Q: The target is a DUF3558 domain-containing protein from Mycobacteroides: MAYTAEEIRSWGVDPSKVEDTATRGLEYRGCVWTADGWAIEQGVINNPISDYLNTPVYPGSRAEKIGGLDGVVYQSPATGDSMCTAALPSQQATVHVIVSIYNEKRGRKAAPDLCAKAVEVATFVATKLPK

The starting design is a 77-residue minibinder: MPDEIWTIEEIDEMIETLSEELSPEFYFVLVQALKFAKRIVKYTPDEIDEEEMEAFSNAILEYIDRVVKAYKEKKAQ

The two are predicted to dock like this:
């Protein structure tokens, strides 16, 4: 999906600091935008959202209604408090909004609550998804 | 276990290996952790605390082991 610079800026990240995060072999497509020591990534992967619930791979994942959709919020044991994801179902795929702190000193100070921001951006993203 | 901070090339090789060995629902979370590590190295190379990065790298490796074990157990059933 394409977003305007104004939409990206409203998320609190710099629309001019964008990188394509497509990963060949994963069928994952997305972008990451950075701010001062933290970032928002939005991408799509072709597996169902049910893969992210009730699994030891995503321990502690939880179902949550996001933008009127049956979403999932999760964090990874490896990244702990430094990353949070809000995920949305879209047809047969899953849309992920990932908010992370990649510089603990500057980013921890500058970043919003990661899970709250992930849900906020995912709520906006939900308005853009096909129904 | 890593003795030093991972390079971009090493992280990319790990991502490629995981994508070859696991199915998507297992490797995606690992790839996200590795891409996060890559972001630290790429955007803040002069600000890396080596002790914190080593601990983070070890946490990623431990998580990889757990996910691979879960994948093998599911595949065996």
């Amino acid at each position: 999906m394409a977003y305007t610079a104004e939409e990206i800026r409203s998320w609190g990240v710099d629309p001019s600091k964008v990188e394509d995060t497509a990963t060949r072999g994963l069928e994952y497509r997305g972008c990451v935008w950075t701010a001062d020591g933290w970032a928002i990534e939005q991408g799509v992967i072709n597996n169902p959202i049910s893969d992210y619930l009730n699994t030891p791979v995503y321990p502690g994942s939880r179902a949550e209604k996001i933008g009127g959709l049956d979403g999932v919020v999760y964090q990874s044991p490896a990244t702990g408090d430094s990353m949070c994801t809000a995920a949305l179902p879209s047809q047969q795929a899953t849309v992920h909004v990932i908010v992370s702190i990649y510089n603990e000193k500057r980013g921890r100070k500058a970043a919003p609550d990661l899970c709250a921001k992930a849900v906020e951006v995912a709520t906006f993203v939900a308005t853009k998804l096909p129904k | 276990m890593p003795d030093e901070i991972w390079t971009i090339e090493e992280i990319d090789e790990m991502i490629e290996t995981l994508s070859e060995e696991l199915s998507p629902e297992f490797y995606f979370v690992l790839v996200q952790a590795l891409k996060f590590a890559k972001r630290i190295v790429k955007y803040t190379p002069d600000e890396i605390d080596e002790e914190e990065m080593e601990a983070f790298s070890n946490a990623i490796l431990e998580y990889i082991d757990r996910v691979v074990k879960a994948y093998k157990e599911k595949k065996a059933q």

How does it sit?

A: Every structure and outcome here reflects a computed view of the interface, not a laboratory measurement. The binder's second helix makes most of the contacts. Its F28 rests against target Y28, I45, Y52 and H96, while its K35 and R39 pair with target E41, and its K42 with target E19. The following loop and third helix add further contacts.

Q: My colleague thinks the Y43I mutant binds more poorly than the start. Is that true?

A: Yes, the prediction agrees. Binder Y43, on helix 2, hydrogen-bonds to target E19 and lies against target T34 and Y102. Isoleucine keeps only the Y102 contact, so the tyrosine's reach and hydroxyl probably matter.

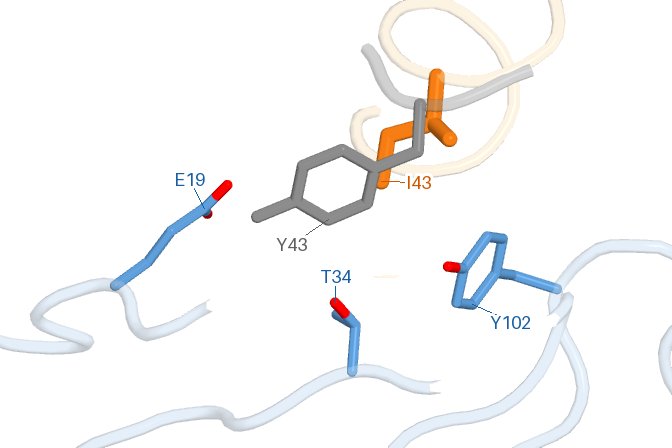
Y43I beside target E19, T34 and Y102, with the old side chain gray, the new one orange and target residues blue. Each close-up shows one of several predicted models, with close polar atoms joined by dashes; the text goes by what most predictions agree on, which may be fewer bonds.

Q: Is binding preserved, improved or reduced following I15K?

A: Reduced, in the prediction. Binder I15, on helix 1, only grazes target T23, and the mutant cannot be placed reliably on the target. Lysine may disturb a hydrophobic spot, but the contacts don't settle the cause.

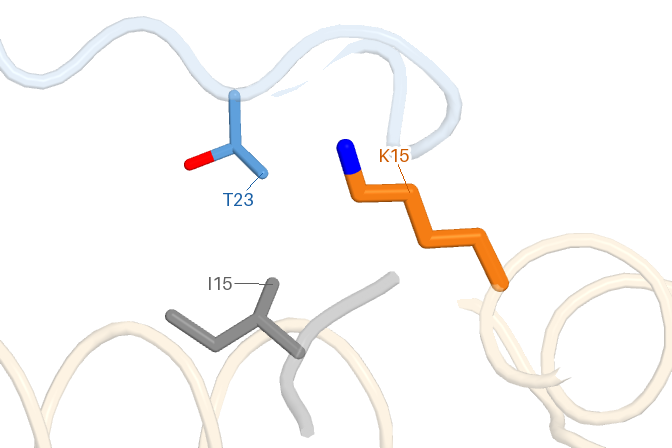
I15K, laid onto the earlier design's pose, near target T23.

Q: Is the Q32N mutant a weaker or stronger partner?

A: Neither, as modelled. Binder Q32, on helix 2, leans on target I98. The shorter asparagine only brushes target Y74, M83 and I98, apparently at little cost. The start remains the running best.

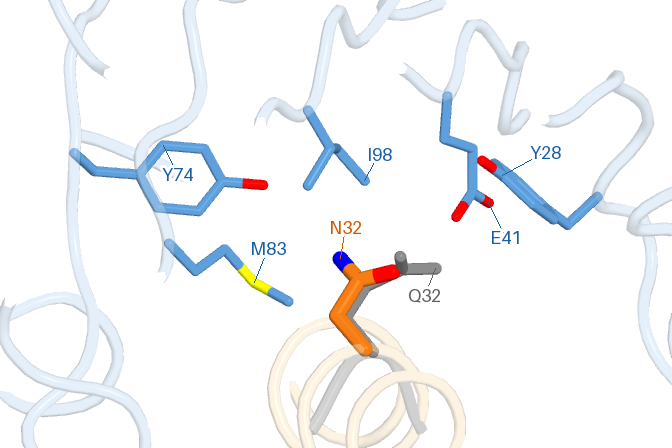
Q32N among target Y28, E41, Y74, M83 and I98.

Q: If we introduce F26M, should the binder improve?

A: No, expect no meaningful change. Either side chain at this helix 2 position meets target V57, suggesting that a flexible hydrophobic group can stand in for the ring. The swap is not kept.

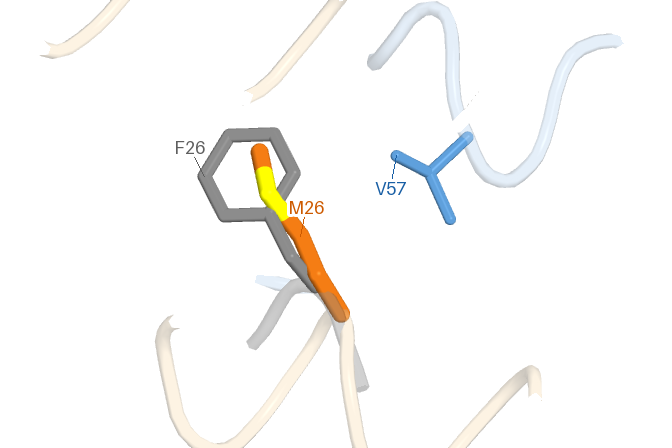
F26M next to target V57.

Q: We are deciding which designs to keep. Should Q32A bind worse than the running best?

A: No, it is predicted to bind about the same. Alanine scarcely reaches target M83 and I98, which again suggests that glutamine's packing is dispensable. The binder keeps Q32.

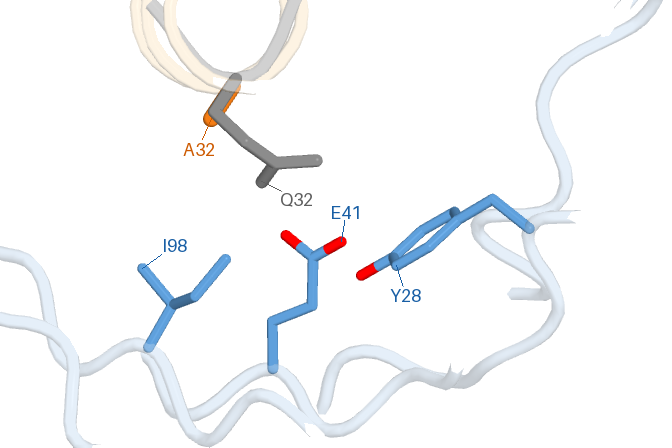
Q32A with target Y28, E41 and I98.

Q: Before I order A70L, does it hurt binding?

A: No, it is predicted to help. Binder A70, on helix 3, hardly reaches target P56, whereas leucine settles against both P56 and V57. Covering that nonpolar patch probably explains the gain, and binder P24 also picks up target N47. This mutant becomes the running best.

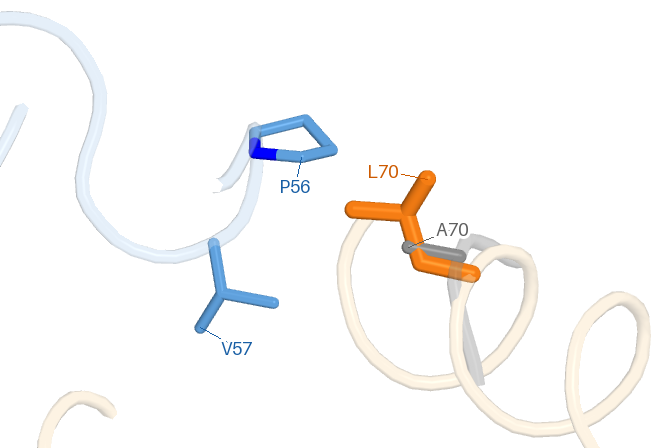
A70L beside target P56 and V57.

Q: My colleague suspects that adding P24F weakens binding. Do you agree?

A: Yes, computed binding falls. Binder P24 touches target N47, while phenylalanine meets target L26 instead. Proline may suit the beginning of helix 2, where a bulky ring could be awkward.

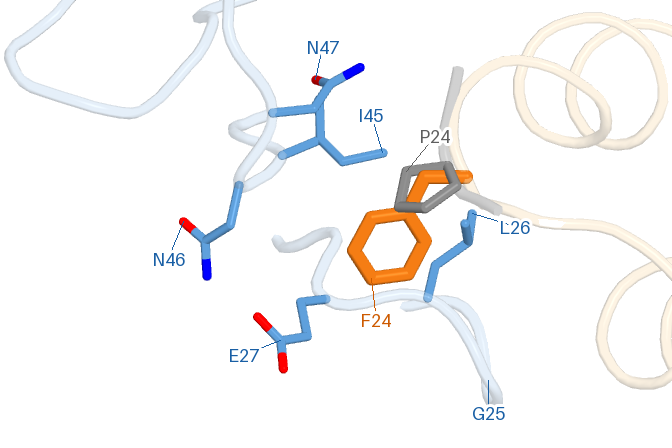
P24F amid target G25, L26, E27, I45, N46 and N47.

Q: Does L70F preserve, improve or reduce binding?

A: It reduces predicted binding. Phenylalanine still contacts target P56 and V57, so the contacts alone don't explain the decline. Since leucine also beats alanine, this patch seems to reward a particular fit more than sheer bulk. L70 stays.

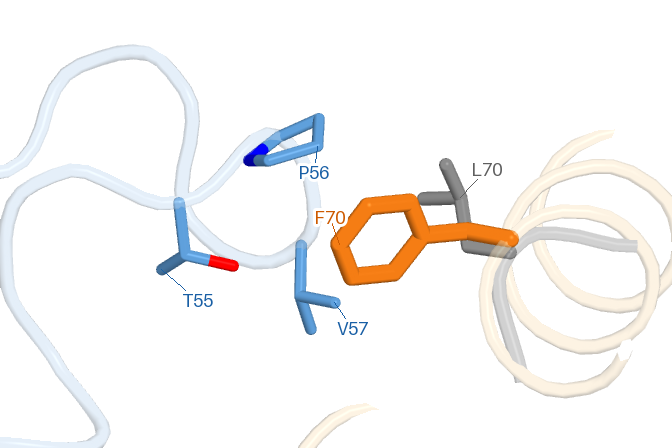
L70F near target T55, P56 and V57.

Q: Does I40T make a weaker or stronger partner?

A: Apparently neither, by the prediction. Binder I40, on helix 2, lies against target Y102, and threonine hydrogen-bonds to that residue's backbone instead. The bond may offset the lost packing. The running best is unchanged.

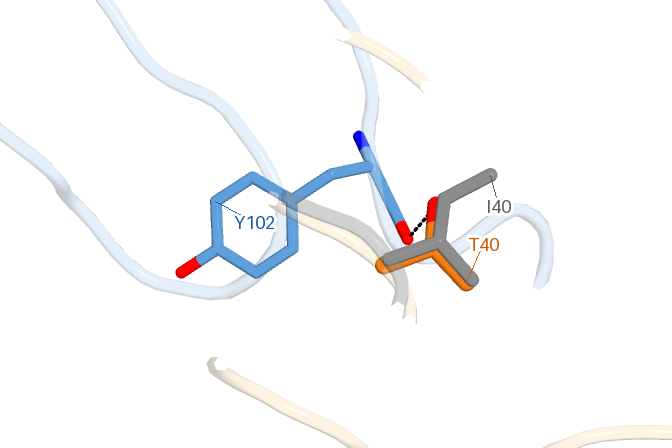
I40T beside target Y102.

Q: Should we expect an improvement from K35R?

A: No, expect much the same binding. Both side chains reach from helix 2 to hydrogen-bond with target T21 and its backbone. Arginine gives up the salt bridge to target E41 but rests against target T21 and Y28, plausibly an even trade. K35 stays.

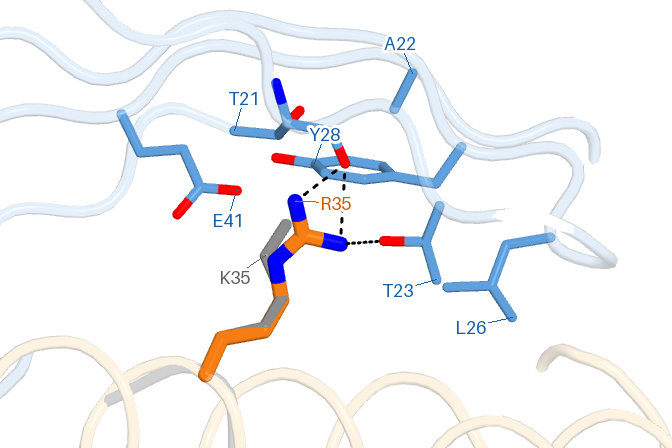
K35R among target T21, A22, T23, L26, Y28 and E41.

Q: Should the Y63E mutant bind worse than the running best?

A: No, it is predicted to bind far better. Binder Y63, on helix 3, hydrogen-bonds to the backbone of target V57 and touches target P77 and A78. Glutamate keeps that packing and loses the bond, but binder R66 now bonds to the backbones of target P56 and V57. Binder E25 also gains a backbone hydrogen bond to target Y58.

Perhaps removing the ring makes room for the arginine, a good donor to backbone carbonyls, while the negative charge helps position it. Y63E joins A70L in the running best.

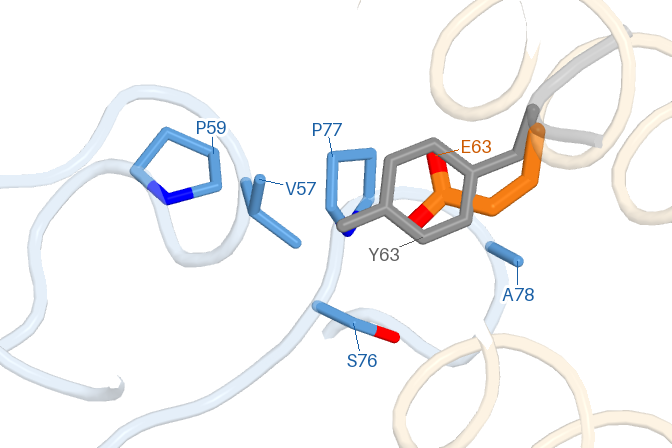
Y63E with target V57, P59, S76, P77 and A78.

Q: Before F36L goes on the order sheet, does binding suffer?

A: No, modelled binding improves. Binder F36, on helix 2, contacts target T79, S82, M83, S100, I101 and Y102. Leucine retains T79, M83 and Y102, while binder Q32 gains packing against target M83 and binder K35 a hydrogen bond to target T23. The smaller side chain may let its neighbors settle closer. F36L is carried forward.

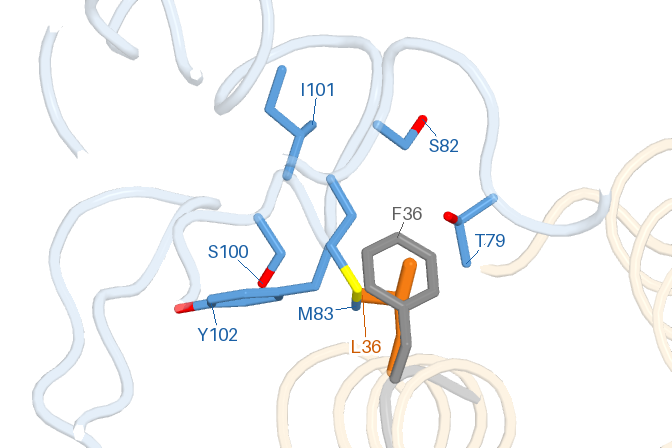
F36L among target T79, S82, M83, S100, I101 and Y102.

Q: My colleague expects E25P to bind more poorly. What is your opinion?

A: Predicted binding is comparable. Binder E25, early in helix 2, sits near target D51, another negative charge. Proline removes that pairing while keeping the D51 contact and the backbone bond to target Y58, but binder Y43 loses its packing against target E19. Any relief seems small or offset, and E25 stays.

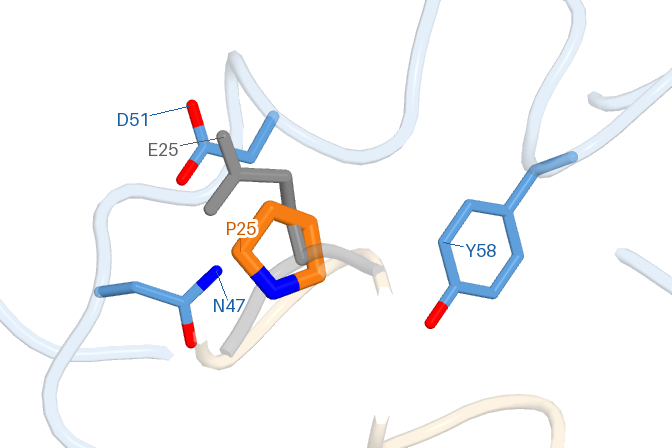
E25P near target N47, D51 and Y58.

Q: Following Q32G, is binding preserved, improved or reduced?

A: Reduced, as computed. In the running best, binder Q32 hydrogen-bonds to target Y74 and T85 and nestles against target Y74, M83 and I98. Glycine merely skims M83. Binder E16 also loses its salt bridge to target R24, and binder K35 its bond to target T23. Since alanine and asparagine are tolerated in the starting design, glycine's tendency to loosen helices may matter more than the missing amide.

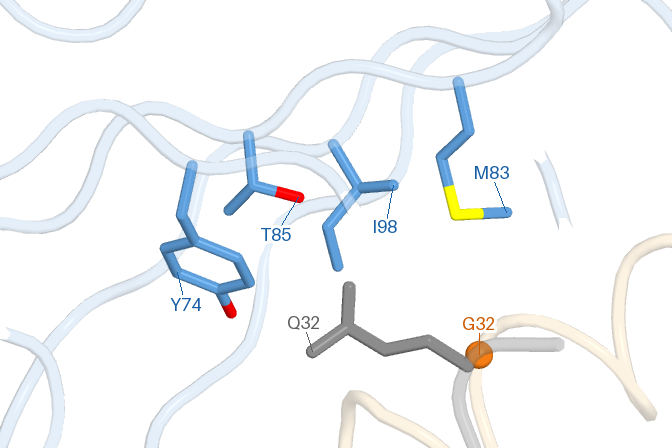
Q32G with target Y74, M83, T85 and I98.

Q: And is Q32M weaker or stronger?

A: Neither, the prediction suggests. Methionine lacks glutamine's hydrogen bonds but fits against target Y28, M83 and I98, and it suits a helix. The swap is not adopted.

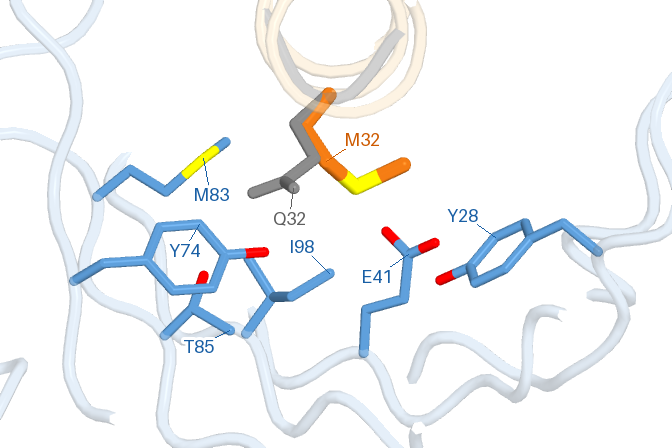
Q32M among target Y28, E41, Y74, M83, T85 and I98.

Q: Would introducing E47D improve the binder?

A: No, expect no real change. In this binder loop, either acid hydrogen-bonds to target N103 and forms a salt bridge with target R106, so the shorter reach seems sufficient. E47 stays.

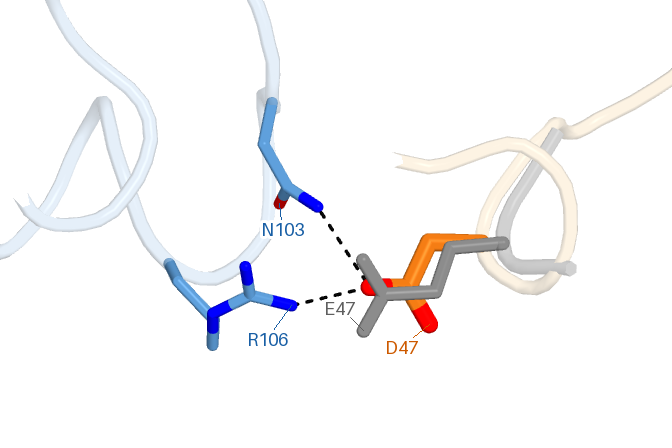
E47D beside target N103 and R106.

Q: Which design comes out best overall?

A: The one carrying A70L, Y63E and F36L, predicted to bind far better than the start: MPDEIWTIEEIDEMIETLSEELSPEFYFVLVQALKLAKRIVKYTPDEIDEEEMEAFSNAILEEIDRVVKLYKEKKAQ

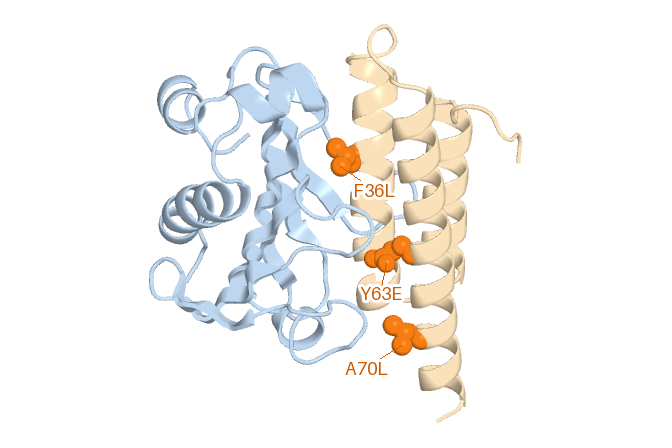
The final complex, with the target pale blue, the binder pale orange and the side chains changed by F36L, Y63E and A70L as orange spheres.

Q: What does this target want from a binder?

A: The predictions favor an interface built around helix 2, with binder F28 and L36 on largely hydrophobic surfaces, K35, R39 and K42 facing polar and acidic partners, and Y43 reaching target E19. On helix 3, they favor leucine at 70 against target P56 and V57, and glutamate at 63, with binder R66 bonding to that target loop's backbone.

They tolerate methionine at binder position 26, proline at 25, arginine at 35, threonine at 40, either acid at 47 and several side chains at 32. They disfavor lysine at 15, glycine at 32, isoleucine at 43 and phenylalanine at 24 or 70, and prefer the smaller replacements to the original rings at 36 and 63.